Engineer: The target is a universal stress protein from Anaeromyxobacter.

Target sequence: MATFKHVLAATDFSEASGRALEMACTIARDSGARLTVAHVAEVPTYTEFAAPVDLVTPITDLAETKLEELLKSVRDVCPGVKGAVRVGAPWEQILAAAAEVGADLVVVGTHGRRGFAHAFMGSVAERVVRLSPIPVLTVRSRIPS

Starting minibinder: NREERRRRYVRALIEYLKRLLELIEKNGGSDPKARRKVIAFLETIRQLVSGDEFEEVLREVAQ

Folding the sequences together gives this model.
């Protein structure tokens, strides 16, 4: 089996996505692969009330700052890790980011209990698995060990 | 300073959310699509701010 060359991990800054990121970092290190960590921020598109306010700048700045703080701890294991902030529908932008960097593995977290956690990450993982042209590793959020 | 810029950006998100909720109410429509977009924006804010800040967001929009 070929080793991975570039792993893309998605984060929504939750503990669940943190478990997924930890696994992605381990896989990347053990494979000698590059690691990209992506965060996708949603801004609702509401055509009936389109506002002229620039929300992309504050959202991306806040997200980049928070992602960089997260990456500080990741660099202990994967010192070459890179971050990417995207705006849009999470499942779509995760797959677009994977294609852009030439990833050969996507890693996403899921919630530990379907239907009781916020559905956003659960439904994101389901769509990524269904629509990805490359392997997807889903990592369940369990009691921390 | 960096903390002051952060506070301004968080404030900008809150003000936009308030305007969005007002526009939806004024148009007499809390249709499911519009409500889902507001909920998604709240989730975006929740991801980017502290828990204390998010509680303040909820207080400000709960009028």

All structures and binding effects here are computed estimates, and would need confirming by experiment.

Does the binder substitution L13K tend to improve or spoil binding?

Analyst: It is predicted to spoil it badly. L13, on the binder's first helix, rests against the target's P58 and I59, and with lysine no reliable complex emerges. That nonpolar patch probably cannot accommodate a charge.

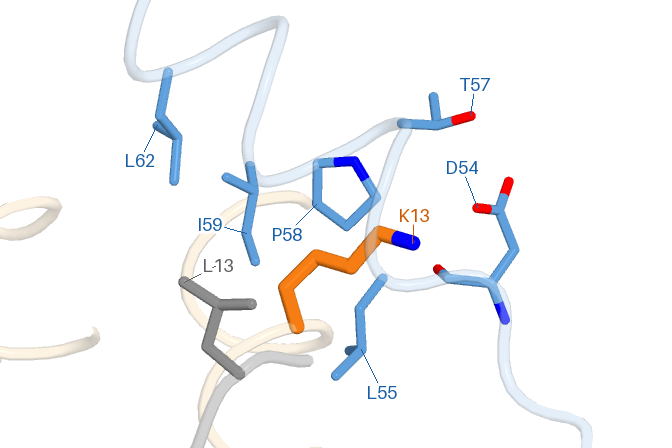
L13K overlaid on the earlier pose near target P58 and I59, with the old side chain gray, the new one orange and target residues blue. Throughout, dashed lines are the polar contacts of just the one model drawn; the text follows the consensus of the predictions, so the two can differ.

Engineer: Would you keep D31F+F41W or drop it?

Analyst: Drop it; predicted binding suffers greatly. D31, in a binder loop, only grazes target Y46, while F41 on the second helix lies against target P44 and L55. The variant has no convincing placement. Tryptophan may be too bulky, but either substitution could be responsible.

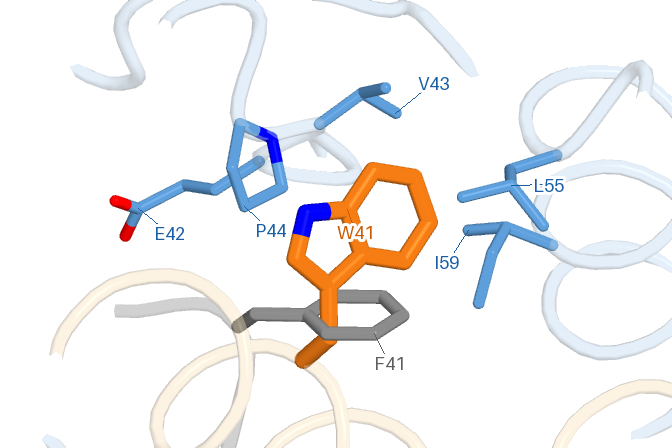
F41W beside target P44 and L55.

Engineer: Would T44I count as affinity-maturing?

Analyst: No, it sharply erodes predicted affinity. T44, on the binder's second helix, hydrogen-bonds to the backbone of target E42 and touches target I59. Isoleucine is larger and lacks the hydroxyl, and either difference might explain why the docking becomes uncertain.

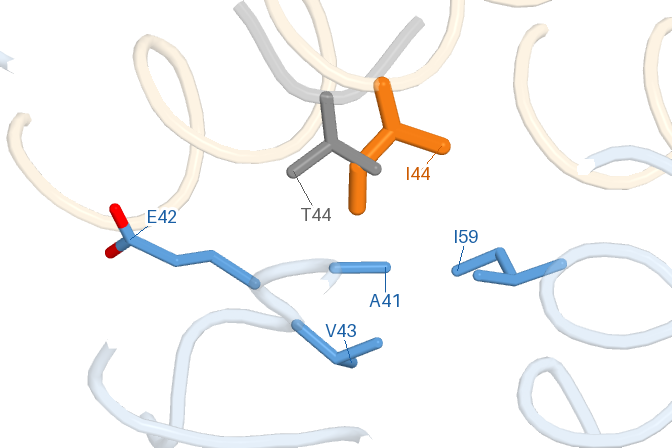
T44I overlaid on the earlier pose near target E42 and I59.

Engineer: How does L13Q affect recognition of the target?

Analyst: Modelled recognition suffers severely, again with no dependable pose. Glutamine is uncharged, so polarity alone seems enough to upset the contact with target P58 and I59.

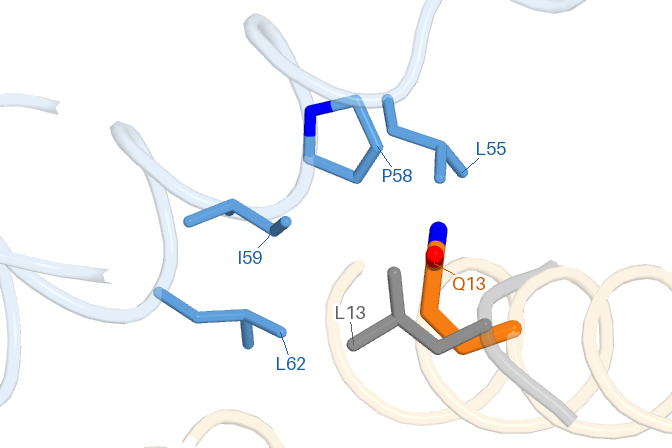
L13Q overlaid on the earlier pose near target P58 and I59.

Engineer: Does Y16L+K37L help or harm binding?

Analyst: It is expected to do great harm. The binder's Y16 lies against target V53 and L55, while its K37 touches target T45 and Y46 and hydrogen-bonds to the T45 backbone. With both replaced, no clear binding arrangement remains, and I cannot divide the blame.

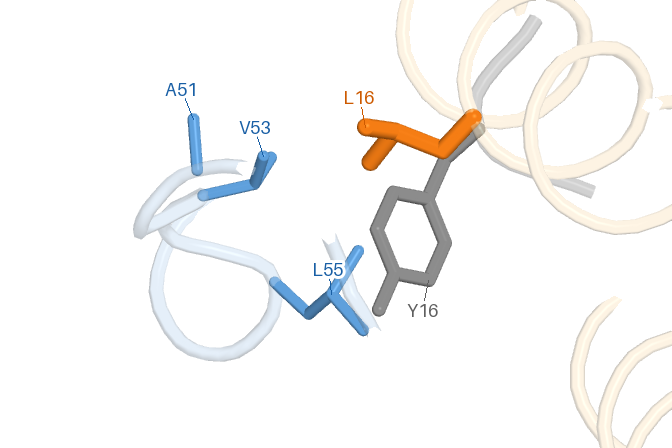
Y16L near target V53 and L55.

Engineer: Is A34F one to keep or drop?

Analyst: Either way; predicted binding hardly shifts, so the incumbent stays. A34, on the binder's second helix, touches target Y46, but the phenylalanine finds no lasting partner. Binder K37 also loses its bond to target T45, suggesting neither contact is essential.

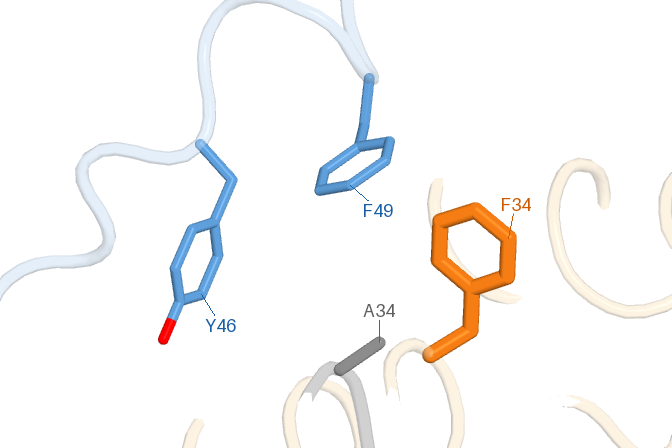
A34F near target Y46 and F49.

Engineer: Would L48Y mature affinity?

Analyst: No, computed affinity stays about flat, and it is not carried forward. L48, on the binder's second helix, nestles among target F13, I59, L62 and A63. Tyrosine keeps those neighbours and hydrogen-bonds to target H39. Binder Q47 gains a bond to the target's D12 backbone, but binder T44 loses its bond to target E42, so the changes may cancel.

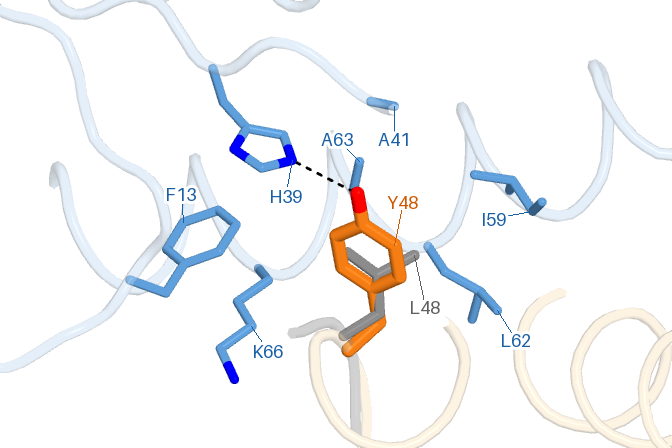
L48Y among target F13, H39, I59, L62 and A63.

Engineer: What does L13A+N27E do to recognition?

Analyst: Recognition is predicted to fall steeply. Alanine gives up target P58 and I59 and merely brushes L55, while binder V10 loses target L62. Binder position 27 has no stable contact before or after. I suspect the missing leucine, though this pair cannot establish that.

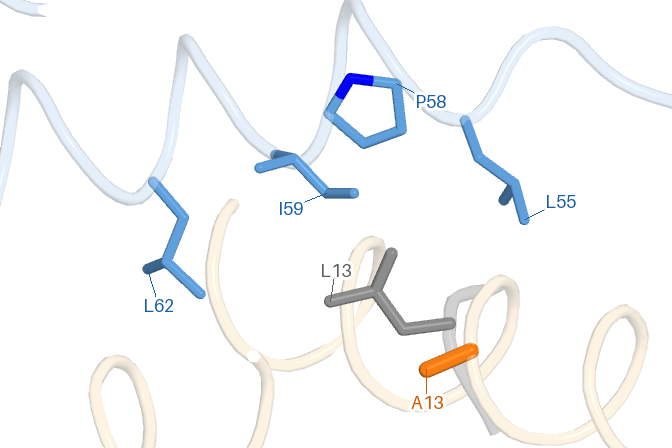
L13A near target L55, P58 and I59.

Engineer: Does R5I improve or spoil binding?

Analyst: It spoils modelled binding badly. R5, early in the binder's first helix, forms a salt bridge with target D61. Isoleucine cannot pair with a carboxylate, which may be why no trustworthy pose appears.

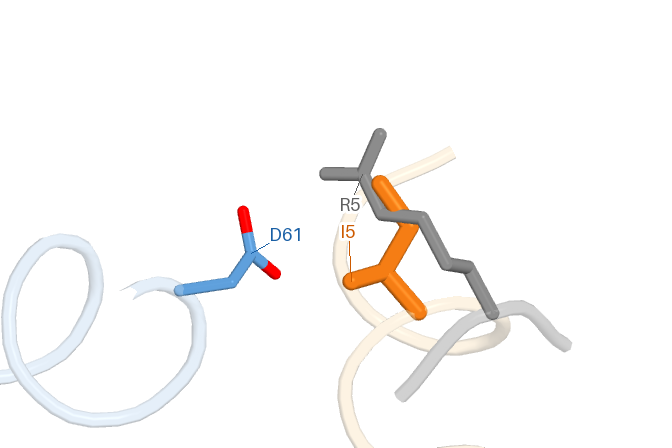
R5I overlaid on the earlier pose near target D61.

Engineer: Would you keep or drop Y16A?

Analyst: Keep it; predicted binding improves, making this the incumbent. On the binder's first helix, tyrosine's contacts with target V53 and L55 dwindle to a light touch on L55, and binder K37 loses its bond to target T45. Those losses don't explain the gain, though a smaller residue may let the helix settle more comfortably.

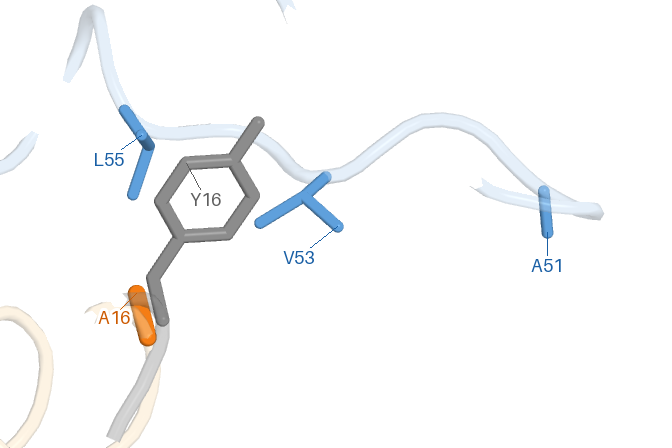
Y16A near target V53 and L55.

Engineer: On that background, is T44V affinity-maturing?

Analyst: No, expected affinity drops sharply, and the binder has no well-defined position. Valine is nearly threonine's shape but cannot hydrogen-bond to the target's E42 backbone. Together with T44I, that points to the hydroxyl, although L48Y does tolerate losing this bond.

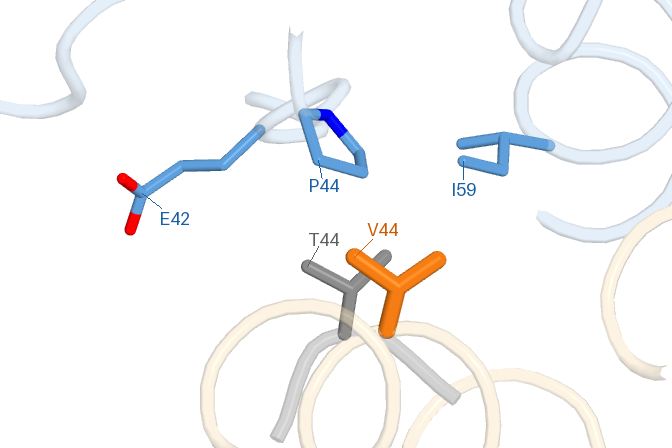
T44V overlaid on the earlier pose near target E42 and I59.

Engineer: How does I45F affect recognition?

Analyst: Computed recognition suffers. Neither side chain at this second-helix position holds a contact with the target, and binder K37 even regains its bond to target T45. The contacts offer no explanation; the larger ring may disturb the binder's own packing.

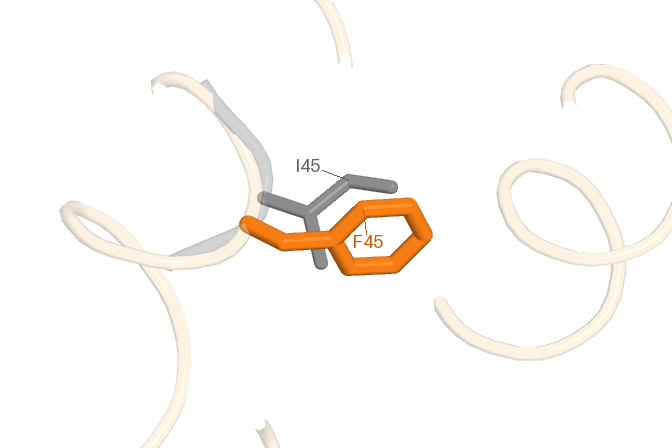
I45F, with no target residue close enough to draw.

Engineer: Does L48E help or harm binding?

Analyst: The prediction is severe harm, with no credible complex. In the incumbent, the leucine sits among target F13, H39, I59, L62 and A63. Burying a carboxylate in this largely hydrophobic pocket is probably too costly.

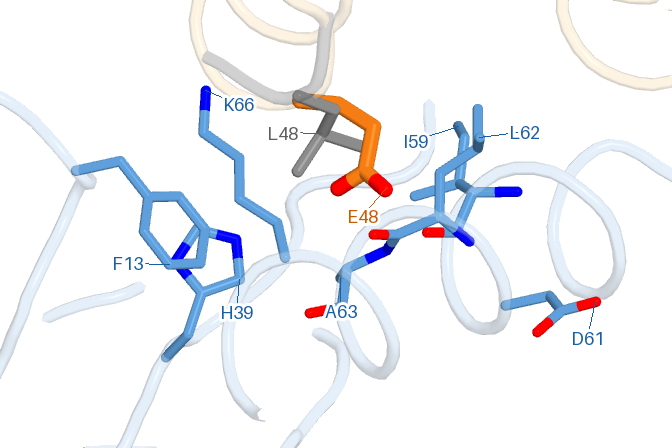
L48E overlaid on the earlier pose among target F13, H39, I59, L62 and A63.

Engineer: Keep or drop A40T+I45F?

Analyst: Drop it; modelled binding weakens. Threonine reaches target E42 and P44, where the binder's A40 had no steady partner, and position 45 still makes no stable contact. Meanwhile binder T44 loses its bond to target E42, and binder L48 loses target I59. I45F already hurts alone, and A40T does not rescue it.

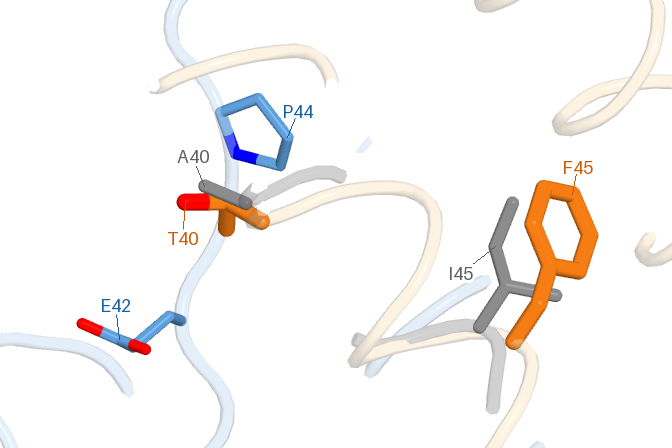
A40T+I45F with target E42 and P44.

Engineer: Would Q47S+L48I be an affinity-maturing change?

Analyst: Yes, predicted affinity rises, and it joins Y16A in the incumbent. At the end of the binder's second helix, serine retains glutamine's backbone hydrogen bond to target K66 and adds contact with target R113. Isoleucine keeps target I59, L62 and A63 but releases F13 and H39. The pair may fit more snugly, though neither can be credited alone.

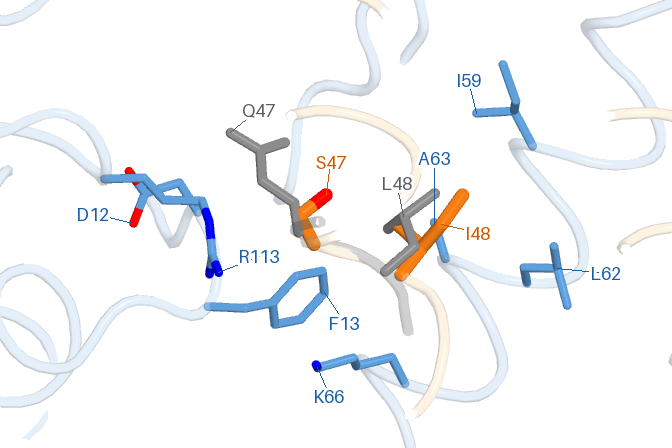
Q47S+L48I near target I59, L62, A63, K66 and R113.

Engineer: What is the effect of K37Q+V49M on recognition?

Analyst: It suffers in the prediction. Glutamine still touches target Y46, but the backbone hydrogen bond that binder K37 makes there disappears. In the adjoining binder loop after the second helix, V49 skims target L62 and K66, and methionine skims only K66. Binder R19 and L23 also lose target F49 and E48, respectively. Either substitution could be the cause.

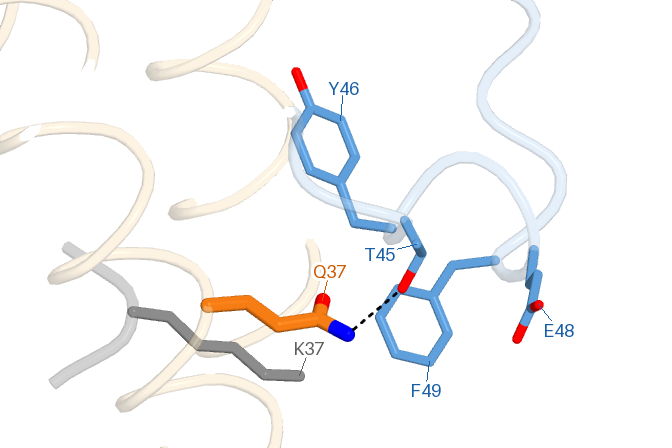
K37Q near target T45 and Y46.

Engineer: Does K37Q alone improve or spoil binding?

Analyst: It seems to do neither in the prediction, so the incumbent stands. Glutamine trades the contacts with target Y46 for a hydrogen bond to target T45. The positive charge looks dispensable, and the previous loss probably comes from V49M or the combination.

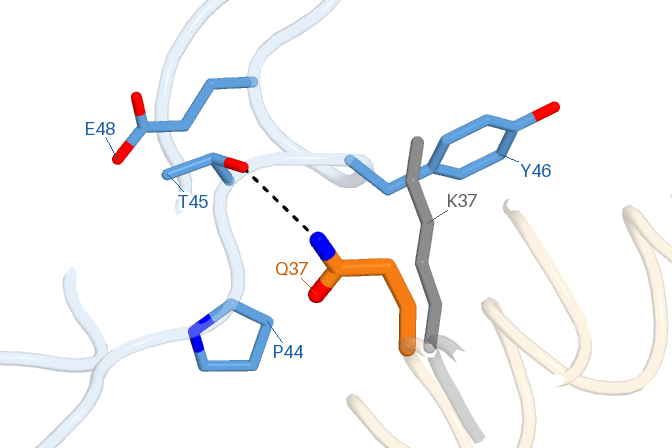
K37Q beside target T45 and Y46.

Engineer: Would you keep or drop L13A by itself?

Analyst: Drop it; expected binding suffers greatly. Alanine loses target P58 and I59 and finds no steady replacement, while binder T44 also lets go of target I59. This supports the suspicion about L13A+N27E: the site seems to need bulk as well as hydrophobicity.

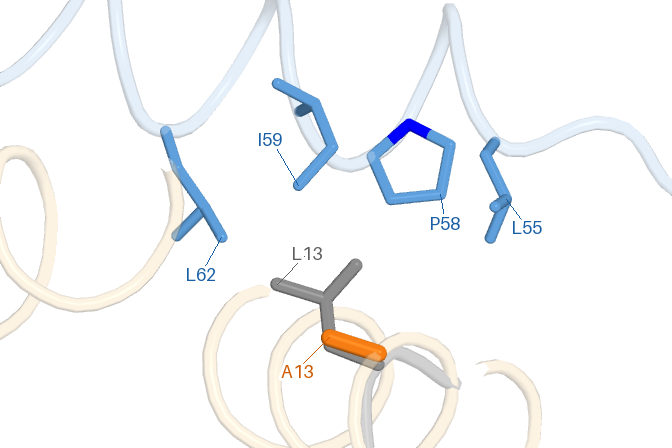
L13A near target P58 and I59.

Engineer: Which design comes out best overall?

Analyst: The one carrying Y16A+Q47S+L48I, which has a confidently modelled interface and better predicted binding than the start.

Final sequence: NREERRRRYVRALIEALKRLLELIEKNGGSDPKARRKVIAFLETIRSIVSGDEFEEVLREVAQ

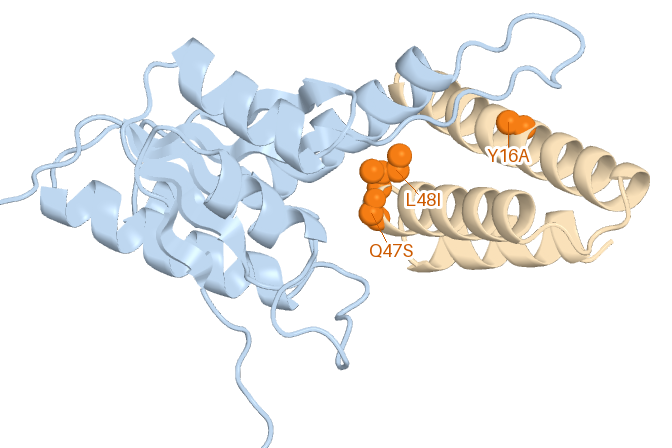
The final complex, with the target pale blue, the binder pale orange and side chains that differ from the start as orange spheres.

Engineer: What does this target want from a binder?

Analyst: The predictions favor hydrophobic cover for the target's helical stretch from L55 to A63. Binder Y9, V10, L13, F41 and I48 supply much of it. Position 13 needs a substantial nonpolar side chain against target P58 and I59, and leucine far outperforms lysine, glutamine and alanine. Position 48 accepts leucine, tyrosine or, alongside S47, isoleucine, but not glutamate. At 16, small alanine is favored over tyrosine.

Among polar residues, the predictions favor threonine at binder position 44, facing the target's E42 backbone. They also favor arginine over isoleucine at 5, although its salt bridge to target D61 is not evident in the final model. Position 37 tolerates lysine or glutamine. They argue against losing the hydroxyl at 44, shrinking 13, burying charge at 13 or 48, and placing phenylalanine at 45.